Interviewer: The target is the DUF1330 domain-containing protein from Vibrio aestuarianus, possibly one domain of it. Its sequence is: MYEFLVGLEVSNDEVYSDYRSAMKPILKSFGGSFGFDFVVSEVLLSEVDDPINRVFTIRFPSQTAAEAFFSDSEYLKIKAQYFDASVSHTTIISSYEKAT
The starting binder, a 78-residue minibinder, is: GEEEREYEYEVPLRFRVGGKTYYADFTLEFTEDNFDDDGALDPIPVKLRLNASKEVLAEAFRRLIAILEEIKAEVRRS

Co-folded model of the target and the binder:
């Protein structure tokens, strides 16, 4: 499994929720899934001045599957419609191989 | 209706990154629904005070997630 730990600044909770609903079937079709998901009430990072109010893990069978998902044309339409309108900052905190 | 159990944790962490010691204090509130595999994702409300680099943030959440994975395993056994 290949996993990302991601921090976001979500600026519109309702539109972000729509993003999650729309992207989830496509994510599953690439073998992907979310792990833990956190809504965070404190500012976390001072060195990069990137506010973070949502932290989650998202995982895929392989790095290749992740790359295919994030470049998928149908996913990119959903991202442009919902994610880009609801998320003002994205921070890839880390990425790694994960057993099981 | 089904009864929903609420869990409340304070998770103080002390760890080292790059030879320096860091402290992170997570406060979490969640239910068993936050662990469901039925395709719903219910985010866990978290309060965290940590002012540091991405590397330190990664370690803090790695440790938190390891603890939550143990709790999830205990809940699913019961």
């Amino acid at each position: 499994m290949y996993e990302f730990l991601v921090g976001l600044e979500v600026s519109n909770d309702e539109v972000y929720s729509d993003y999650r609903s729309a992207m989830k079937p496509i994510l599953k079709s690439f073998g992907g899934s979310f792990g833990f998901d956190f809504v965070v009430s404190e500012v976390l990072l001072s060195e990069v001045d990137d506010p973070i109010n949502r932290v989650f893990t998202i995982r895929f069978p392989s790095q290749t599957a992740a790359e295919a998902f994030f470049s998928d044309s149908e996913y990119l339409k959903i991202k442009a419609q919902y994610f880009d309108a609801s998320v003002s900052h994205t921070t890839i905190i880390s990425s790694y191989e994960k057993a099981t | 209706g089904e009864e929903e159990r609420e869990y409340e944790y304070e998770v103080p962490l002390r760890f080292r990154v790059g030879g320096k010691t860091y402290y992170a204090d997570f406060t979490l509130e969640f239910t068993e629904d936050n662990f469901d595999d039925d395709g719903a994702l219910d985010p866990i409300p978290v309060k965290l005070r940590l002012n540091a680099s991405k590397e330190v943030l990664a370690e803090a959440f790695r440790r938190l997630i390891a603890i939550l994975e143990e709790i999830k395993a205990e809940v699913r056994r019961s």
Every binding label here rests on interface scores taken from predicted structures, so poses and outcomes alike are computed, not measured.

Interviewer: Trial 1 makes two changes to the starting design: P to H at position 43 and S to Y at position 53. Is this variant a poorer binder of the target than the baseline?

Designer: Yes, a poorer binder, by prediction, so the baseline stays as it was. P43 sits in a binder loop and packs against target residues D37, F38, V39 and R54. H43 keeps V39 and R54 and gains a backbone hydrogen bond with D37, but loses its packing on F38. Y53, also in a loop, reaches target E47 more fully than S53 did. The likely cost is a polar ring replacing a compact apolar residue beside F38, though the two changes aren't separated.

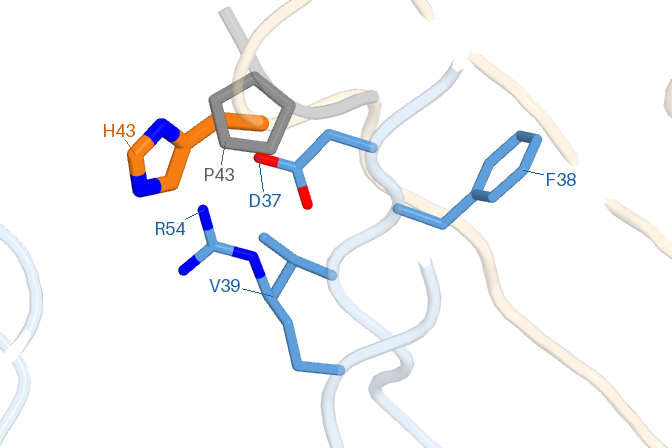
P to H at position 43, with the old side chain in gray, the new one in orange and target residues D37, F38, V39 and R54 in blue. Only one of the repeated predictions is pictured each time, with dashes for its possible hydrogen bonds; the discussion ignores those that don't recur across predictions.

Interviewer: Trial 2 combines F to L at position 35, P to K at position 45, A to G at position 52 and I to F at position 65. How do you rate the set as a modification to the binder's binding?

Designer: Beneficial, most likely, and all four carry forward. On the helix, I65 packs on target F36 and F38; F65 keeps both and adds L5 and T57. A larger aromatic side chain plausibly fills more of this apolar patch. In the loops, G52 gains a backbone hydrogen bond with target E47, while L35 gives up the contact F35 had with F36. K45, on strand 3, touches V39 only lightly, as P45 did. The gain belongs to the set, not to any one member.

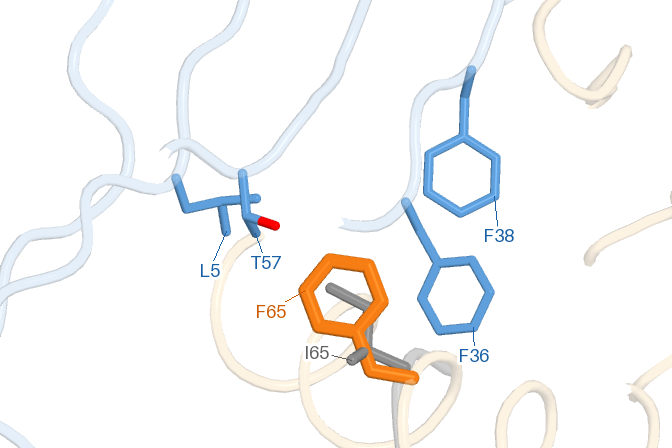
I to F at position 65, drawn with target residues L5, F36, F38 and T57.

Interviewer: Trial 3 has K to L at position 54 and R to K at position 62. For my report I need a short answer: what is the expected effect on binding?

Designer: Expected to enhance binding, and both changes are kept. Both positions are on the helix. K54 packs on target I93; L54 packs on I93, V48 and T91. R62 only grazes target S94, whereas K62 packs on Y96. An apolar side chain probably suits the area around V48 and I93 better than a charged one, but the lysine at 62 may contribute too.

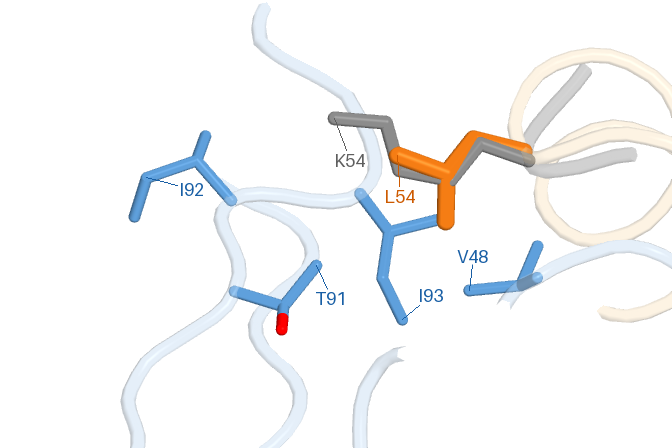
K to L at position 54, drawn with target residues V48, T91, I92 and I93.

Interviewer: Trial 4 brings I to Q at position 44, A to S at position 58, L to V at position 68 and E to D at position 69. Is this variant a poorer binder than the baseline?

Designer: Yes, a poorer binder is predicted, and none of the four is kept. I44, on strand 3, packs on target F38 and shares backbone hydrogen bonds with D37 and V39. Q44 loses all of that, keeping a light touch on V39. On the helix, V68 holds F36 but drops F38, S58 gains a hydrogen bond to S94, and D69 stays against F36 as E69 did. The neighboring P43 also loses its packing on D37, V39 and R54. A polar side chain facing F38 is a plausible cause, within a bundle of four.

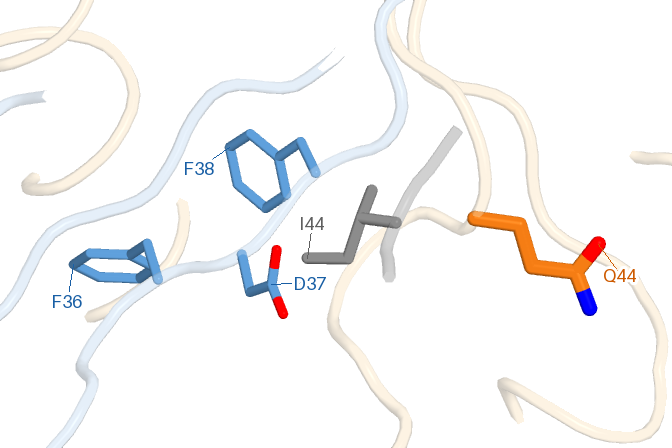
I to Q at position 44, drawn with target residues F36, D37 and F38.

Interviewer: Trial 5 tests I to V at position 44, L to K at position 54, L to Q at position 57 and F to L at position 65. How do you rate it?

Designer: Harmful, most likely, and by a large margin; the baseline stands. V44 keeps every contact I44 had. The differences are on the helix: K54 holds target T91 but loses V48 and I93, Q57 trades packing on I93 for V48 and a hydrogen bond to S46, and L65 keeps F36, F38 and T57 but loses L5. Putting charge and polarity into an apolar stretch of helix probably hurts, though the shares of the four changes can't be told apart.

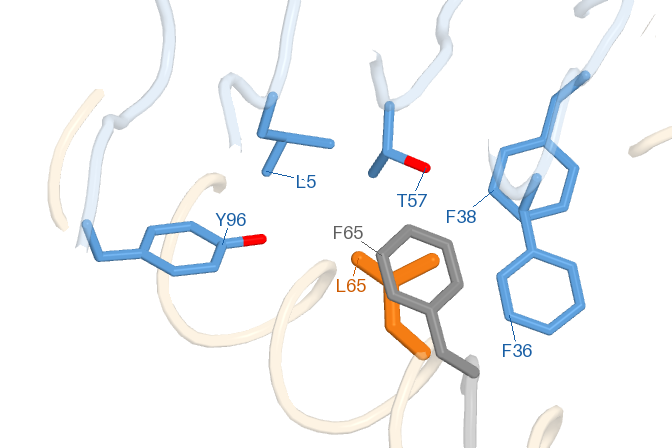
F to L at position 65, drawn with target residues L5, F36, F38, T57 and Y96.

Interviewer: Trial 6 pairs V to L at position 46 with L to I at position 68. In short, what is the expected effect on binding?

Designer: Expected to have no effect to speak of, so the baseline is unchanged. On strand 3, L46 keeps V46's packing on target F38 and V40 and its paired backbone hydrogen bonds with V39 and S41, losing only a further backbone hydrogen bond to S41. On the helix, I68 packs on F36 and F38 just as L68 does. These are swaps between similar apolar side chains, which fits the flat result.

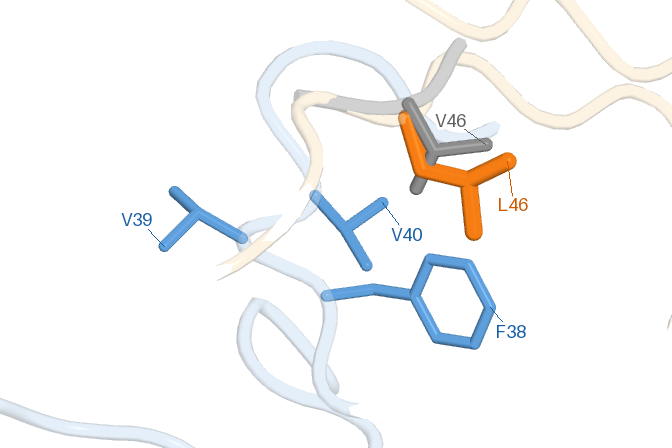
V to L at position 46, drawn with target residues F38, V39 and V40.

Interviewer: Trial 7 contains Y to R at position 9 and A to G at position 40. Is this variant a poorer binder than the baseline?

Designer: No, it is predicted to be a better binder, and both changes join the baseline. Position 9, on strand 1, has no steady contact with the target before or after. Position 40, in a loop, goes from no steady contact to a backbone hydrogen bond to target R54. That new bond may help, but the contacts say nothing about what R9 does.

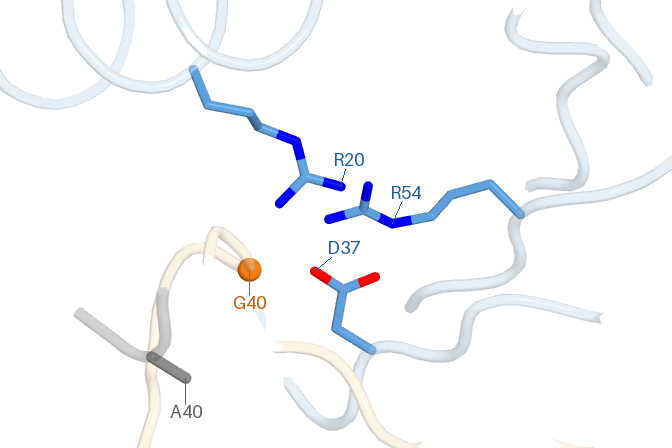
A to G at position 40, with the old binder laid onto the new pose and target residues R20, D37 and R54 drawn.

Interviewer: Trial 8 puts L to I at position 41 and G to M at position 52. How do you rate the pair?

Designer: Harmful, most likely, and strongly so; neither is kept. Both sit in loops. L41 packs on target S17 and R20, while I41 barely reaches K24. M52 makes only light contacts with S46, E47 and V48, little more than G52 made. Nearby, the binder's D38 loses its backbone hydrogen bond to K24. Leucine and isoleucine are chemically alike, so these contacts don't fully explain so large a predicted drop.

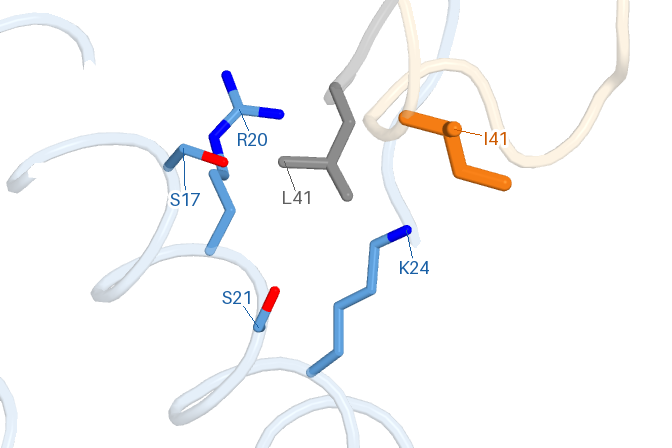
L to I at position 41, drawn with target residues S17, R20, S21 and K24.

Interviewer: Trial 9 offers N to S at position 34, L to I at position 48 and S to G at position 53. What is the expected effect on binding?

Designer: Expected to enhance binding, so all three are carried forward. On strand 3, I48 keeps L48's backbone hydrogen bonds with target E42 and L44 and adds packing on V40. The loop positions change little: 34 has no steady contact either way, and G53 lies lightly against E47 and V48. On the helix, L57 now packs on V48, while L54 no longer does. The extra apolar contact at V40 is a reasonable explanation, not an isolated one.

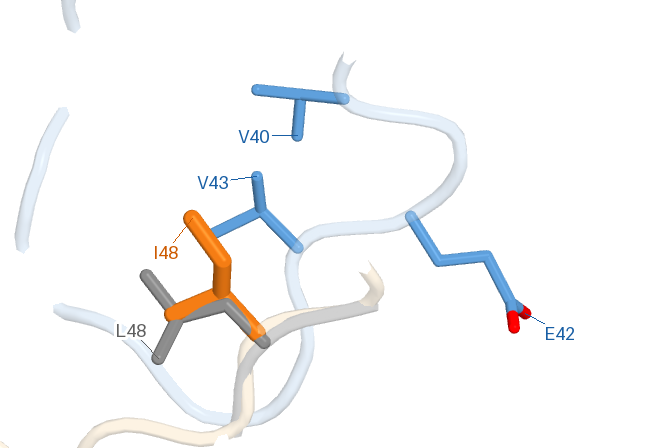
L to I at position 48, drawn with target residues V40, E42 and V43.

Interviewer: Trial 10 introduces G to I at position 39, P to G at position 43 and A to M at position 58. Is this variant a poorer binder than the baseline?

Designer: Yes, a poorer binder, on the predictions, and the baseline holds. G43 leaves only light contact with target D37, V39 and R54 and none with F38. I39, in the same loop, loses the slight touches G39 had on K24 and F34. On the helix, M58 gains packing on I93 and S94, but F61 lets go of L5 and K62 loses its hydrogen bond to S94. Glycine has no side chain to replace proline's packing, a likely part of the loss.

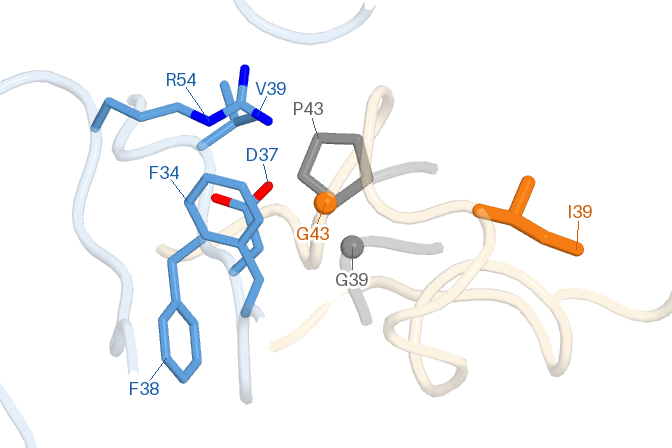
P to G at position 43 and G to I at position 39, drawn with target residues F34, D37, F38, V39 and R54.

Interviewer: Trial 11 joins D to L at position 38 with P to D at position 43. How do you rate it?

Designer: Harmful, most likely; neither change is kept. D43 forms a salt bridge with target R54 and still packs on D37 and V39, but it loses F38 and places a negative charge close to D37, which is also negative. L38, in the same loop, keeps its backbone hydrogen bond to K24 but loses the backbone bonding with F34. Repulsion from D37 may offset the salt bridge, though L38 could share the blame.

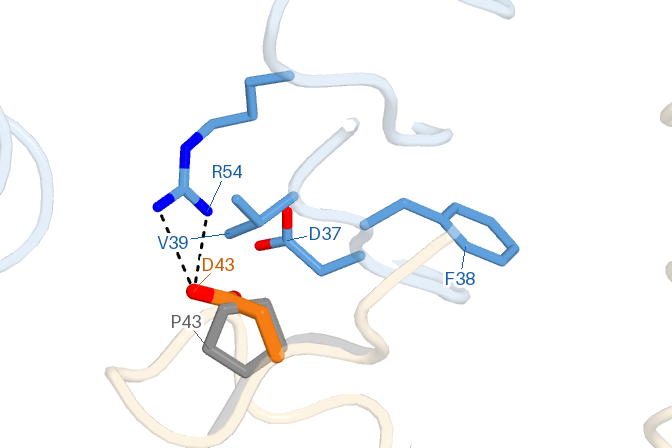
P to D at position 43, drawn with target residues D37, F38, V39 and R54.

Interviewer: Trial 12 has R to Y at position 9, L to F at position 35, G to A at position 52 and L to K at position 54. What is the expected effect on binding?

Designer: Expected to diminish binding, so the baseline remains. All four restore residues from the starting design. F35 regains its packing on target F36, but A52 loses the backbone hydrogen bond with E47, and K54 keeps I93 while losing T91. Y9 has no steady contact, like R9. Lysine's charge again seems a poor match for this apolar part of the target, though the four reversals are tested only together.

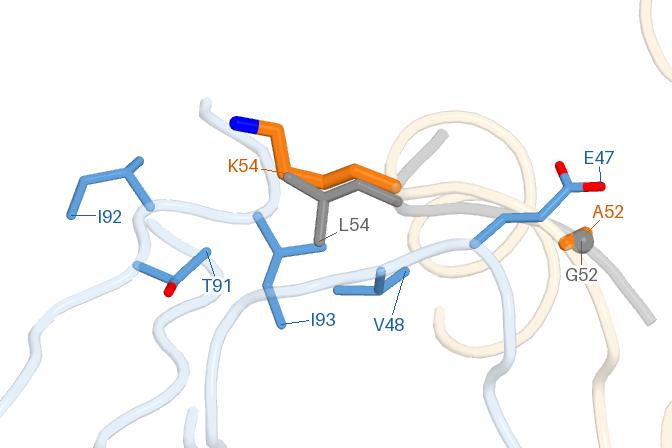
L to K at position 54 and G to A at position 52, drawn with target residues E47, V48, T91, I92 and I93.

Interviewer: Trial 13 carries K to Q at position 47 and A to S at position 58. Is this variant a poorer binder than the baseline?

Designer: No, an equivalent binder, as predicted, and the baseline doesn't change. On strand 3, K47 packs on target E42, whereas Q47 packs on L44. On the helix, S58 gains a hydrogen bond to S94, but K62 loses its own bond to that same residue. One polar contact seems to be exchanged for another, which fits a level result.

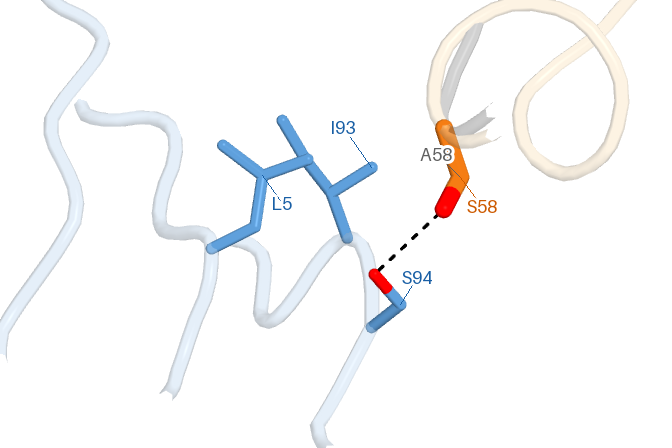
A to S at position 58, drawn with target residues L5, I93 and S94.

Interviewer: Trial 14 features D to E at position 38, L to Y at position 54 and A to M at position 58. How do you rate it?

Designer: Harmful, most likely; the baseline stays. Y54 packs on target V48, D50 and T91 and hydrogen-bonds to D50, but gives up I93. E38 loses D38's backbone hydrogen bonds to K24 and F34. M58 packs on S94, while F61 loses L5 and K62 loses its bond to S94. New polar contacts at D50 evidently don't make up for the rest in the model, though which loss matters most is unclear.

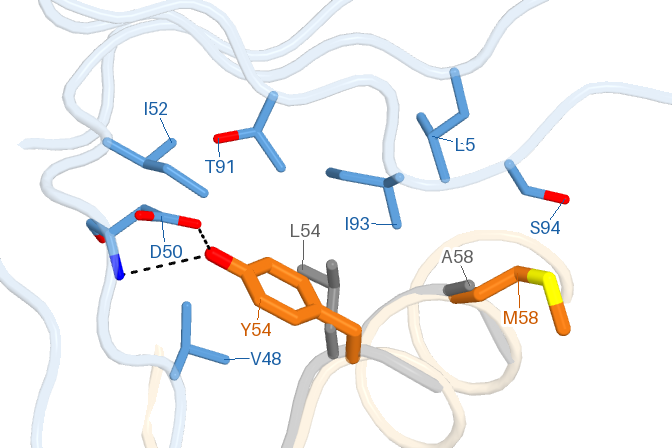
L to Y at position 54 and A to M at position 58, drawn with target residues L5, V48, D50, I52, T91, I93 and S94.

Interviewer: Trial 15 applies I to F at position 44 and L to V at position 50. What is the expected effect on binding?

Designer: Expected to have no real effect, so neither is adopted. Both are on strand 3. F44 keeps I44's packing on target F38 and its backbone bonds with D37 and V39, and adds F36. V50 keeps its backbone bond with S46, exchanges L44 for L45, and packs on S46. Apolar character is preserved at both positions, which may be why little changes.

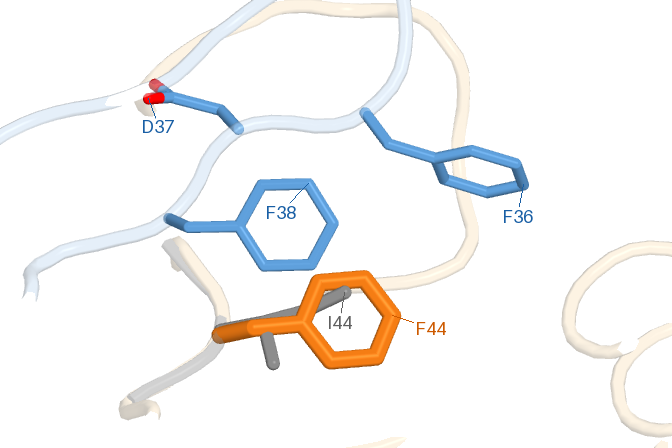
I to F at position 44, drawn with target residues F36, D37 and F38.

Interviewer: Trial 16 sets D to N at position 38 and K to M at position 47. Is this variant a poorer binder than the baseline?

Designer: No, an equivalent binder, by prediction, and the baseline is kept. N38 loses D38's backbone hydrogen bonds to target K24 and F34, leaving a light touch on K24. M47 packs on E42, as K47 does. K62 also loses its bond to S94. The contacts alone would suggest a loss, so they don't explain the level result.

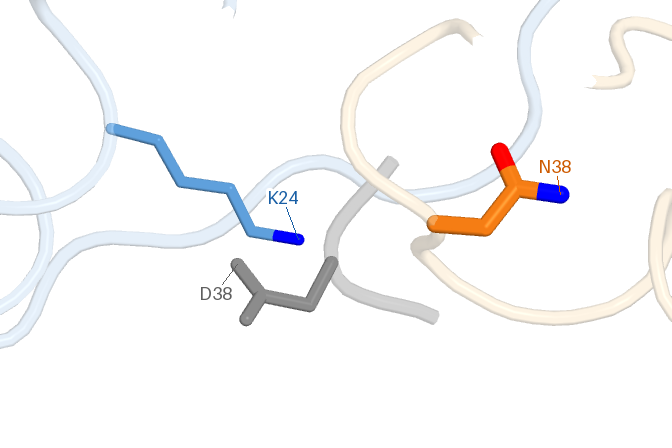
D to N at position 38, with the old binder laid onto the new pose and target residue K24 drawn.

Interviewer: Which design finishes as the best?

Designer: The one set in trial 9, carrying the changes from trials 2, 3, 7 and 9. It is predicted to bind far better than the starting design, with a confident modelled interface. Its sequence is: GEEEREYEREVPLRFRVGGKTYYADFTLEFTEDSLDDDGGLDPIKVKIRLNGGLEVLAEAFKRLFAILEEIKAEVRRS

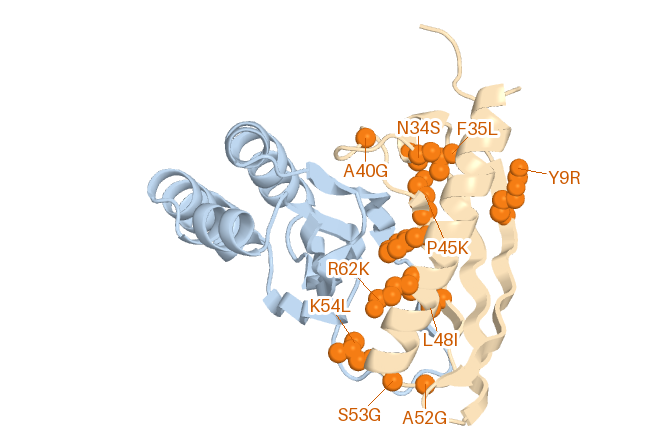
The whole final complex, with the target in pale blue, the binder in pale orange and the side chains that differ from the start as orange spheres.

Interviewer: What does this target want from a binder?

Designer: The predictions favor an apolar core around target F36 and F38. From the binder's helix, F61, L64, F65 and L68 supply it; from strand 3, I44 and V46 do. Position 44 tolerates phenylalanine but seems to suffer with glutamine, and position 68 accepts isoleucine. At 65, phenylalanine looks better than isoleucine or leucine, though always in mixed sets.

Further along the helix, position 54 favors leucine against T91 and I93. Lysine and tyrosine there both appear only in variants that rank worse. Strand 3 should also keep its backbone pairing with the target's V39 to S46 stretch, with isoleucine at 48 reaching V40.

In the loops, keep proline at 43: histidine, glycine and aspartate all lose F38, and every variant with them is predicted to be worse. Glycine at 52 is favored over alanine or methionine, again with other changes present. Position 47 is forgiving, as glutamine and methionine both come out level.

What to avoid, then, is charge or polarity facing the apolar patches, and a negative charge near D37. Added hydrogen bonds are no guarantee either: the ones to S94 and D50 bring no predicted gain. Since every trial changes at least two residues, each of these lessons is a lead to test singly.